# Reading a nanobody interface on a polyketide cyclase family protein

The target is a Pseudonocardiaceae protein annotated as polyketide cyclase / dehydrase and lipid transport, possibly one domain of it: MTILAACSTRGHDILPDVTPALDIVDETFLAVPASTVAAVFAEPASWTSYWPDLVLEVYTDRGDKGLRWTVRGALVGTMEVWLEPVLDGTLLHYFLRATPADATGQPLPLRPKDVRREFDRRARAAKAIALGLKGILEDGRPPGEPPRTADEGTR

The starting binder is a nanobody (VHH): QVQLQESGGGLVQPGGSLRLSCAASGFTIRVYTVSWVRQAPGEGREWVSDIRGPRGRTFYADSVKGRFTIARDNVKNTLYLLMDSLKSDDTAVYYCARPRSILSPLGMENLDHWGQGTQVTVSS

The site combines a helical surface with a neighboring loop. On the helices, target Val40, Tyr50, Ile129, Leu133, Ile136 and Leu137 form a largely nonpolar patch, met by binder Val31, Pro54, Ile102 and Leu103. Target Glu43 makes a hydrogen bond with binder Tyr32 and a salt bridge with binder Arg98. The target loop that begins at Gly140 lies against binder Arg52 and Leu106.

Numbering is sequential along each chain and follows no antibody scheme, and every substitution is in the binder. All structures and effects on binding here are computed, so they are plausible estimates rather than measurements.

## CDR1 and the edges of the site

How does Phe27Glu + Thr28Leu compare with the starting design?

Result: The mutant underperforms in silico by a wide margin. In the starting design, binder Phe27 grazes target Glu43 and binder Thr28 rests on target Ala39, whereas the mutant has no reliably predicted pose. A carboxylate near Glu43 could be repelled, and losing the aromatic ring could unsettle CDR1, but the two substitutions cannot be judged separately.

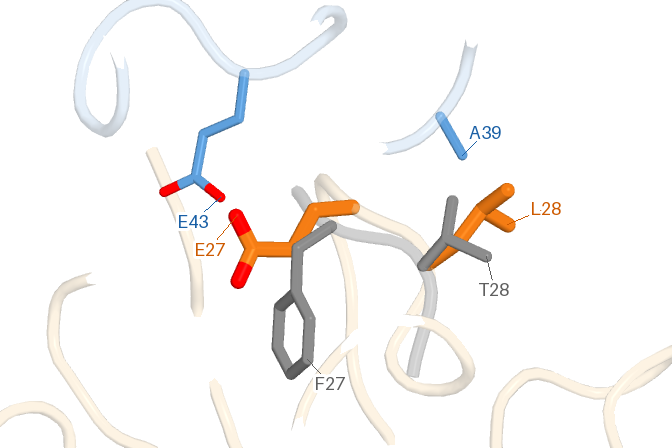
Phe27Glu + Thr28Leu is overlaid on the earlier pose, with old side chains gray, new ones orange, and target Ala39 and Glu43 blue. In every panel, a dashed line is a polar contact in that particular model; the discussion ignores those that don't recur across predictions.

What does Ser101Phe do in CDR3?

Result: It underperforms the starting design heavily in silico. The binder's serine lightly touches target Ser49 and Tyr50, and with phenylalanine the complex cannot be modelled with confidence. A small hydroxyl-bearing side chain has become a large nonpolar one, though the contacts do not show why that matters here.

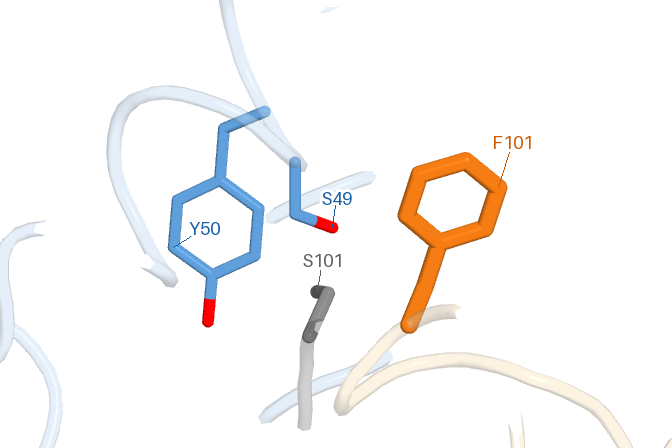
Ser101Phe is shown beside target Ser49 and Tyr50.

How does Arg57Asp + Ser101His fare?

Result: This pair also underperforms badly in silico, leaving the starting design as the running best. Binder Arg57 skims target Asp139 and Arg148, and binder Ser101 skims target Ser49 and Tyr50; after the change, the binder's placement is uncertain. Reversing a charge near Asp139 may be unfavorable, but the histidine could equally be responsible.

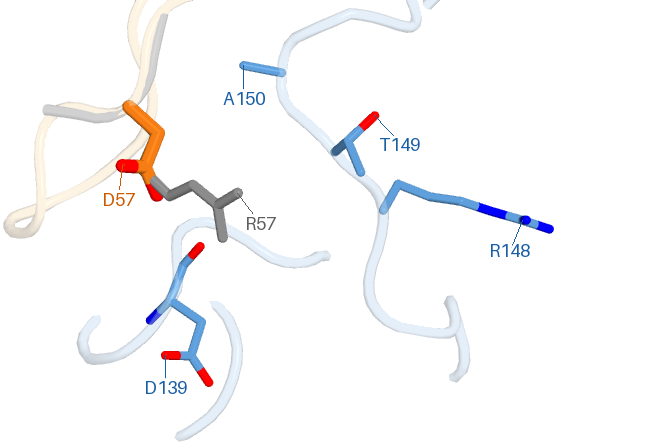
Arg57Asp is overlaid on the earlier pose near target Asp139, Arg148, Thr149 and Ala150.

## CDR3 and the helical surface

What happens with Ile102Val?

Result: The mutant far outperforms the starting design in silico and becomes the running best. Valine sits against target Val40 and Ile136, just as isoleucine does. It keeps the branched, nonpolar shape with one carbon fewer, which may let the loop settle more comfortably, although the unchanged partners do not explain so large a gain.

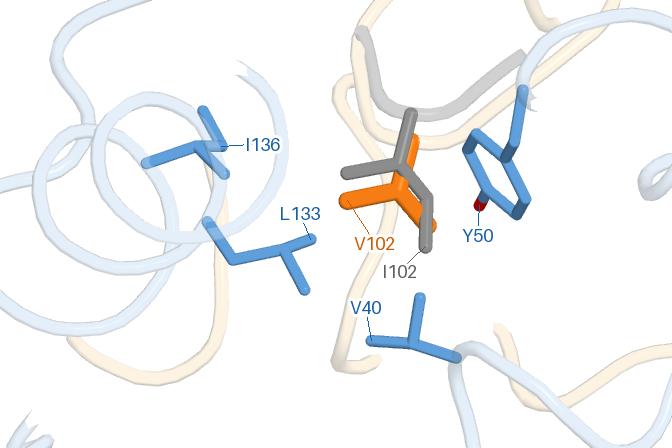
Ile102Val is shown among target Val40, Tyr50, Leu133 and Ile136.

With Val102 in place, how does Arg30Lys + Arg100Gly compare?

Result: It outperforms the running best in silico, and both substitutions are carried forward. Binder Arg30 lies against target Thr36 and hydrogen-bonds to it, while Lys30 only brushes it. Binder Arg100 hydrogen-bonds to target Ser49, while Gly100 makes glancing contact with target Glu43, Ser46 and Ser49. Elsewhere, binder Arg57 gains a hydrogen bond to the backbone of target Gly140, and binder Pro54 loses its packing on Thr36. A better overall fit may outweigh the lost hydrogen bonds, but neither substitution can take the credit alone.

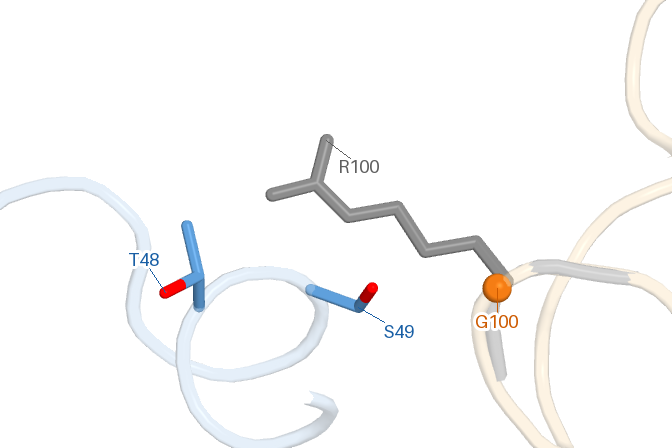
Arg100Gly is shown near target Thr48 and Ser49.

What is the effect of Pro99Gly?

Result: In silico, the mutant greatly underperforms the running best. Binder Pro99 has no persistent contact with the target, yet glycine leaves the complex without a dependable pose. Proline restricts the backbone and glycine frees it, so Pro99 probably helps hold CDR3 in shape.

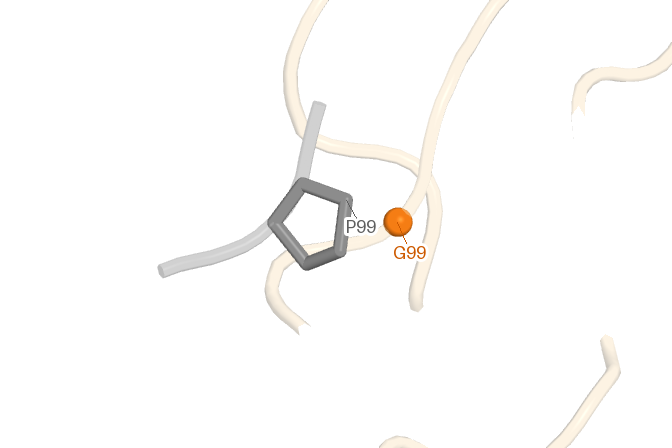
Pro99Gly is shown with no target residue close enough to draw.

How does Leu103Lys perform?

Result: It underperforms sharply in silico. Binder Leu103 nestles among target Tyr50, Ile129, Gly132, Leu133 and Pro143, and no convincing arrangement emerges with lysine. The likely cost is burying a charged amine in a nonpolar pocket that offers no countercharge.

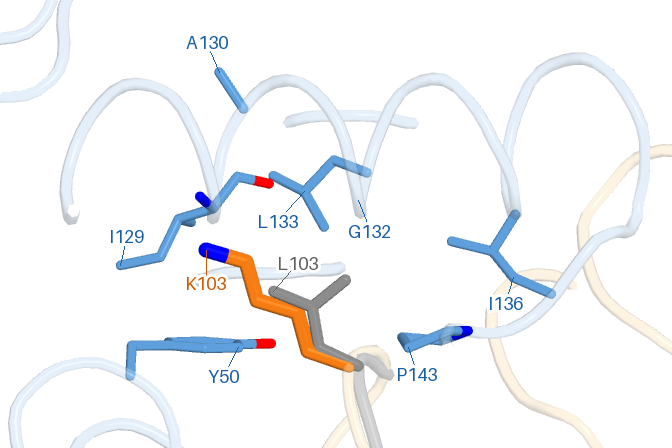
Leu103Lys is overlaid on the earlier pose among target residues including Tyr50, Ile129, Leu133 and Pro143.

## CDR2 and the neighboring pocket

What follows from Gly53Tyr?

Result: The mutant underperforms the running best by a long way in silico. Binder Gly53 just reaches target Ile136, and the tyrosine version cannot be placed reliably. Glycine has no side chain, so a ring here may demand room that the interface lacks.

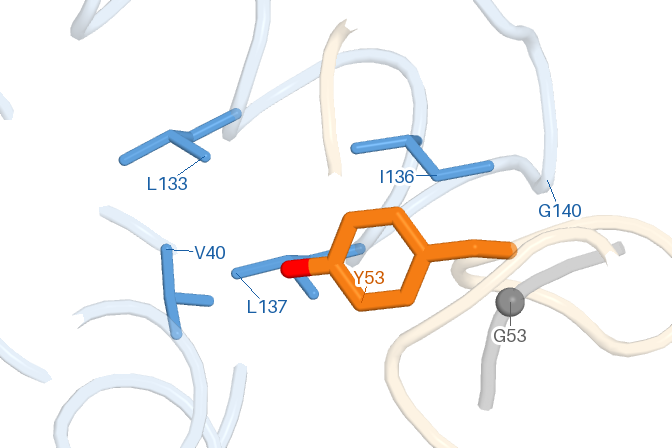
Gly53Tyr is overlaid on the earlier pose near target Val40, Leu133, Ile136, Leu137 and Gly140.

Back in CDR3, how does Leu103Phe compare?

Result: It strongly underperforms in silico. Phenylalanine keeps leucine's target partners and adds Ile136, but the binder shifts and its Val102 loses contact with that same Ile136. Taken with the lysine mutant, this suggests that the pocket selects for size and shape as well as nonpolar character.

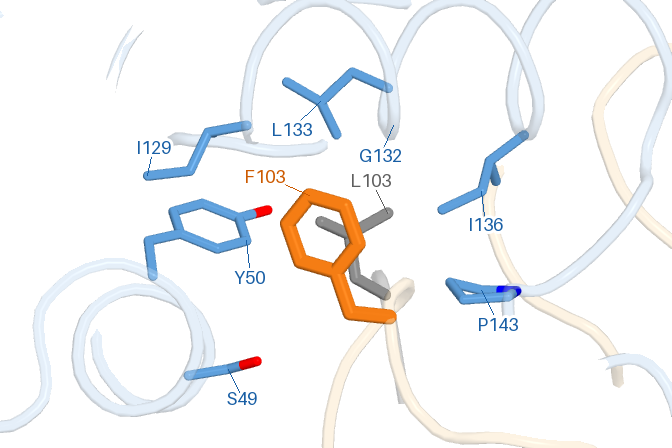
Leu103Phe is shown among target residues including Tyr50, Ile129, Leu133, Ile136 and Pro143.

What does Gly53Arg do?

Result: Arginine underperforms severely in silico. The binder glycine's light touch on target Ile136 gives way to an unresolved pose. A long, charged side chain seems poorly suited to close quarters beside a nonpolar residue.

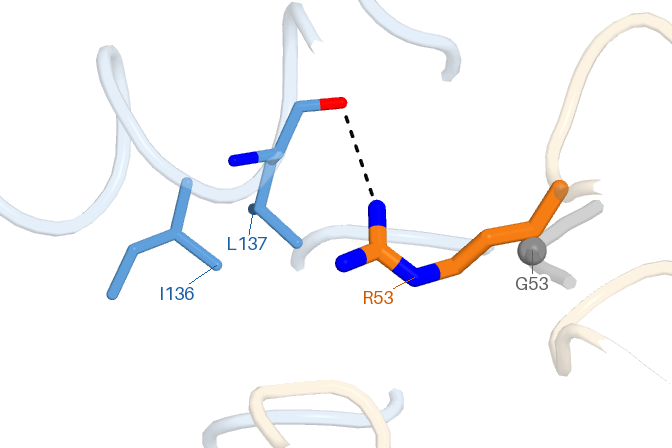
Gly53Arg is shown beside target Ile136 and Leu137.

How does Gly53Ile fare?

Result: This mutant, too, far underperforms the running best in silico. Isoleucine matches the chemistry of target Ile136, which the glycine grazes, yet it yields no trustworthy pose. Since aromatic, charged and aliphatic replacements all fare poorly, binder position 53 probably needs glycine's small size or its backbone freedom.

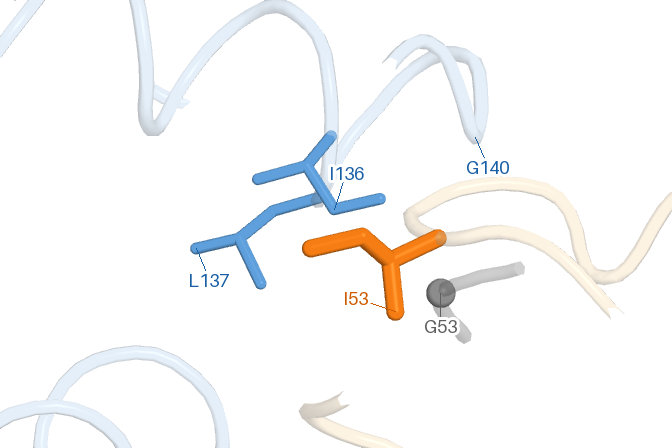
Gly53Ile is overlaid on the earlier pose near target Ile136, Leu137 and Gly140.

What happens with Thr33Asn + Arg52Tyr?

Result: The pair underperforms in silico by a large margin. Binder Thr33 brushes target Ile136 and Pro142, whereas Asn33 has no lasting contact. Binder Arg52 lies along target Gly140 and Pro142 and forms a salt bridge with target Glu145; tyrosine keeps the packing and adds target Arg141, but loses the salt bridge.

The pose also moves, removing binder Arg55's packing on target Glu138, binder Arg57's hydrogen bond to target Gly140 and binder Leu103's contact with target Pro143. The lost charge pair is a plausible contributor, though its effect is not isolated.

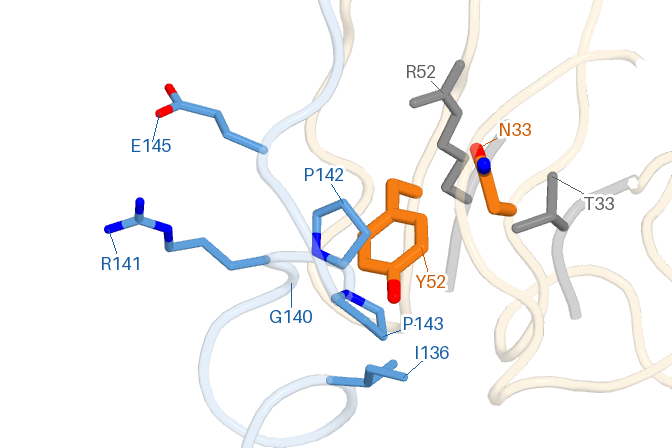
Thr33Asn + Arg52Tyr is shown with target Ile136, Gly140, Arg141, Pro142, Pro143 and Glu145.

How does Pro54Ile compare with the running best?

Result: It underperforms greatly in silico. Binder Pro54 rests on target Leu137, while isoleucine meets target Val32 and forms a backbone-to-backbone hydrogen bond with Leu137. The binder shifts, bringing its Val31 onto target Thr36 and its Val102 onto target Leu133. In exchange, binder Arg52 and Arg55 lose their packing on target Pro142 and Glu138, respectively, and binder Arg57 loses its bond to target Gly140. Proline may set the CDR2 turn that presents these arginines to the target.

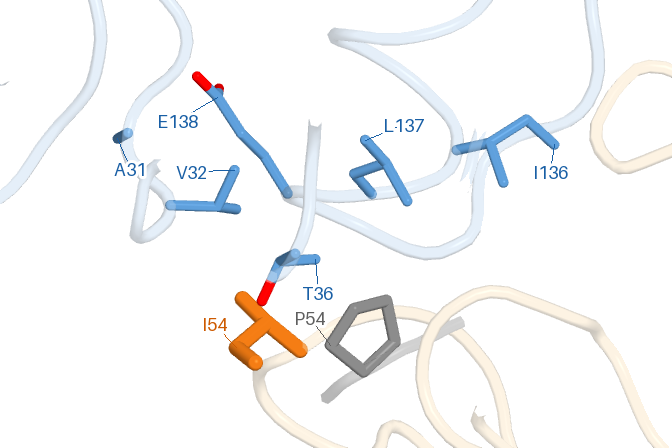
Pro54Ile is shown near target residues including Val32, Thr36, Leu137 and Glu138.

## Around the nonpolar patch

What is the effect of Val31Asn in CDR1?

Result: In silico, it underperforms heavily. Binder Val31 sits against target Ala39 and Leu137 in the running best, and the asparagine mutant has no well-defined placement. An amide gives up favorable contact with water when buried, and these nonpolar neighbors probably offer little in return.

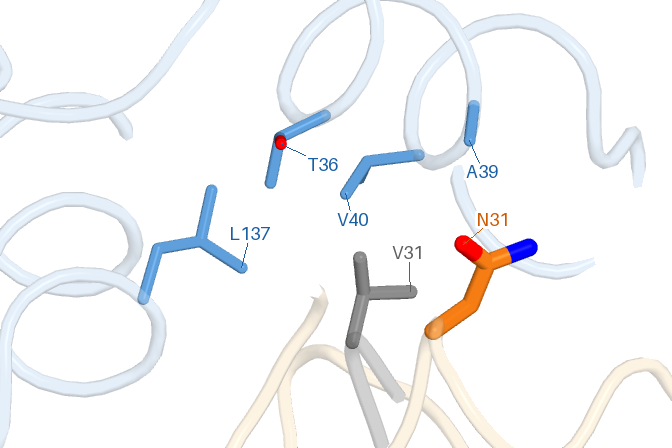
Val31Asn is shown with target Thr36, Ala39, Val40 and Leu137.

How does Ser101Tyr fare?

Result: The mutant outperforms the running best in silico and takes its place. Binder Ser101 by now rests on target Tyr50; tyrosine lies against both target Ser49 and Tyr50, and binder Pro54 regains target Thr36. A ring tipped with a hydroxyl may suit this partly polar surface. However, phenylalanine and histidine enter a design without Lys30, Gly100 and Val102, so the contrast could reflect the surrounding loops as much as the hydroxyl.

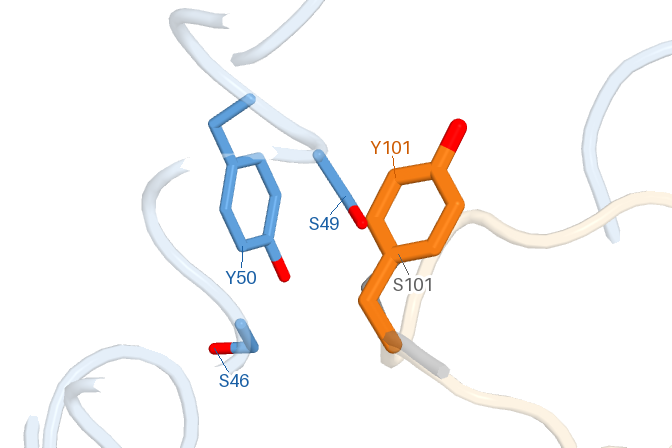
Ser101Tyr is shown beside target Ser46, Ser49 and Tyr50.

With Tyr101 carried forward, what does Thr28Ile do?

Result: It roughly matches the running best in silico and is not kept. Either side chain rests on target Ala39, and binder Val31 also picks up Ala39 in the mutant, with no clear benefit. Both residues branch close to the backbone, so the threonine hydroxyl appears dispensable.

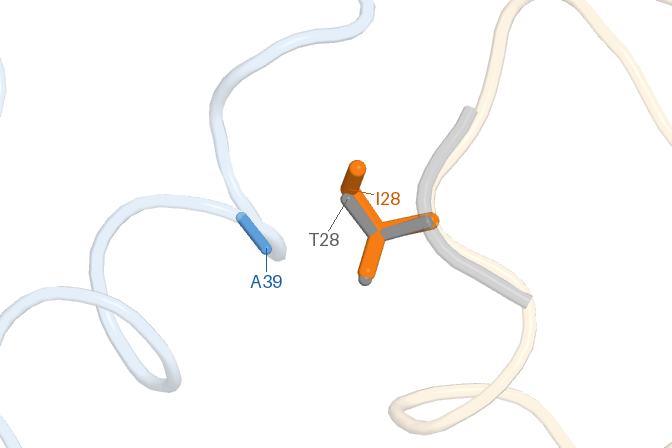
Thr28Ile is shown next to target Ala39.

What happens with Arg55Leu in CDR2?

Result: The mutant underperforms in silico by a wide margin, and the running best stands. Binder Arg55 makes only faint contact with target Leu137, Glu138, Asp139 and Arg155, yet leucine leaves the pose in doubt. A positive charge may complement the nearby acidic residues, although such light contacts do not establish the cause.

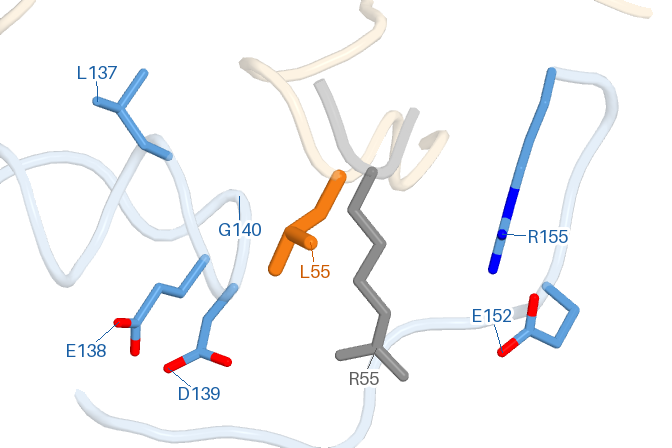
Arg55Leu is overlaid on the earlier pose near target residues including Leu137, Glu138, Asp139 and Arg155.

## The whole interface

The overall best design carries Arg30Lys + Arg100Gly + Ser101Tyr + Ile102Val and far outperforms the starting design in silico. Its interface is predicted with confidence, and in this model binder Lys30 lies against target Thr36 and hydrogen-bonds to it.

Its sequence is: QVQLQESGGGLVQPGGSLRLSCAASGFTIKVYTVSWVRQAPGEGREWVSDIRGPRGRTFYADSVKGRFTIARDNVKNTLYLLMDSLKSDDTAVYYCARPGYVLSPLGMENLDHWGQGTQVTVSS

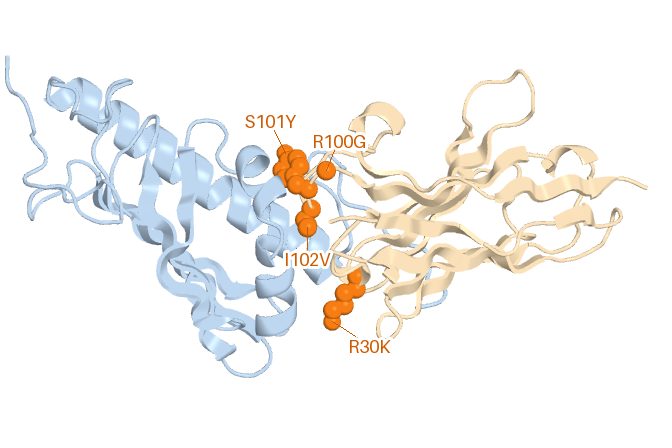
The whole final complex is shown with the target pale blue, the binder pale orange and the side chains that differ from the start as orange spheres.

For this target, the predictions favor closely fitted nonpolar side chains on the helices. Binder Leu103 occupies the pocket lined by target Tyr50, Ile129, Gly132, Leu133 and Pro143, binder Val102 meets target Val40, and binder Val31 and Pro54 cover target Thr36 and Leu137. Binder Tyr101 suits target Ser49 and Tyr50, at least alongside Lys30, Gly100 and Val102. Binder position 28 accepts threonine or isoleucine.

Around that core, the favored designs keep binder Arg52 against the target loop and binder Arg55 near its acidic edge. They also retain binder Tyr32 and Arg98 as polar partners for target Glu43, and binder Leu106 on target Pro142 and Glu145, although no mutant tests those three binder positions.

The predictions disfavor a lysine or an aromatic ring at binder position 103, a polar amide at 31, bulk at 53 and leucine at 55. They also favor keeping Pro54 and Pro99, which probably shape the loops that deliver the contacting side chains.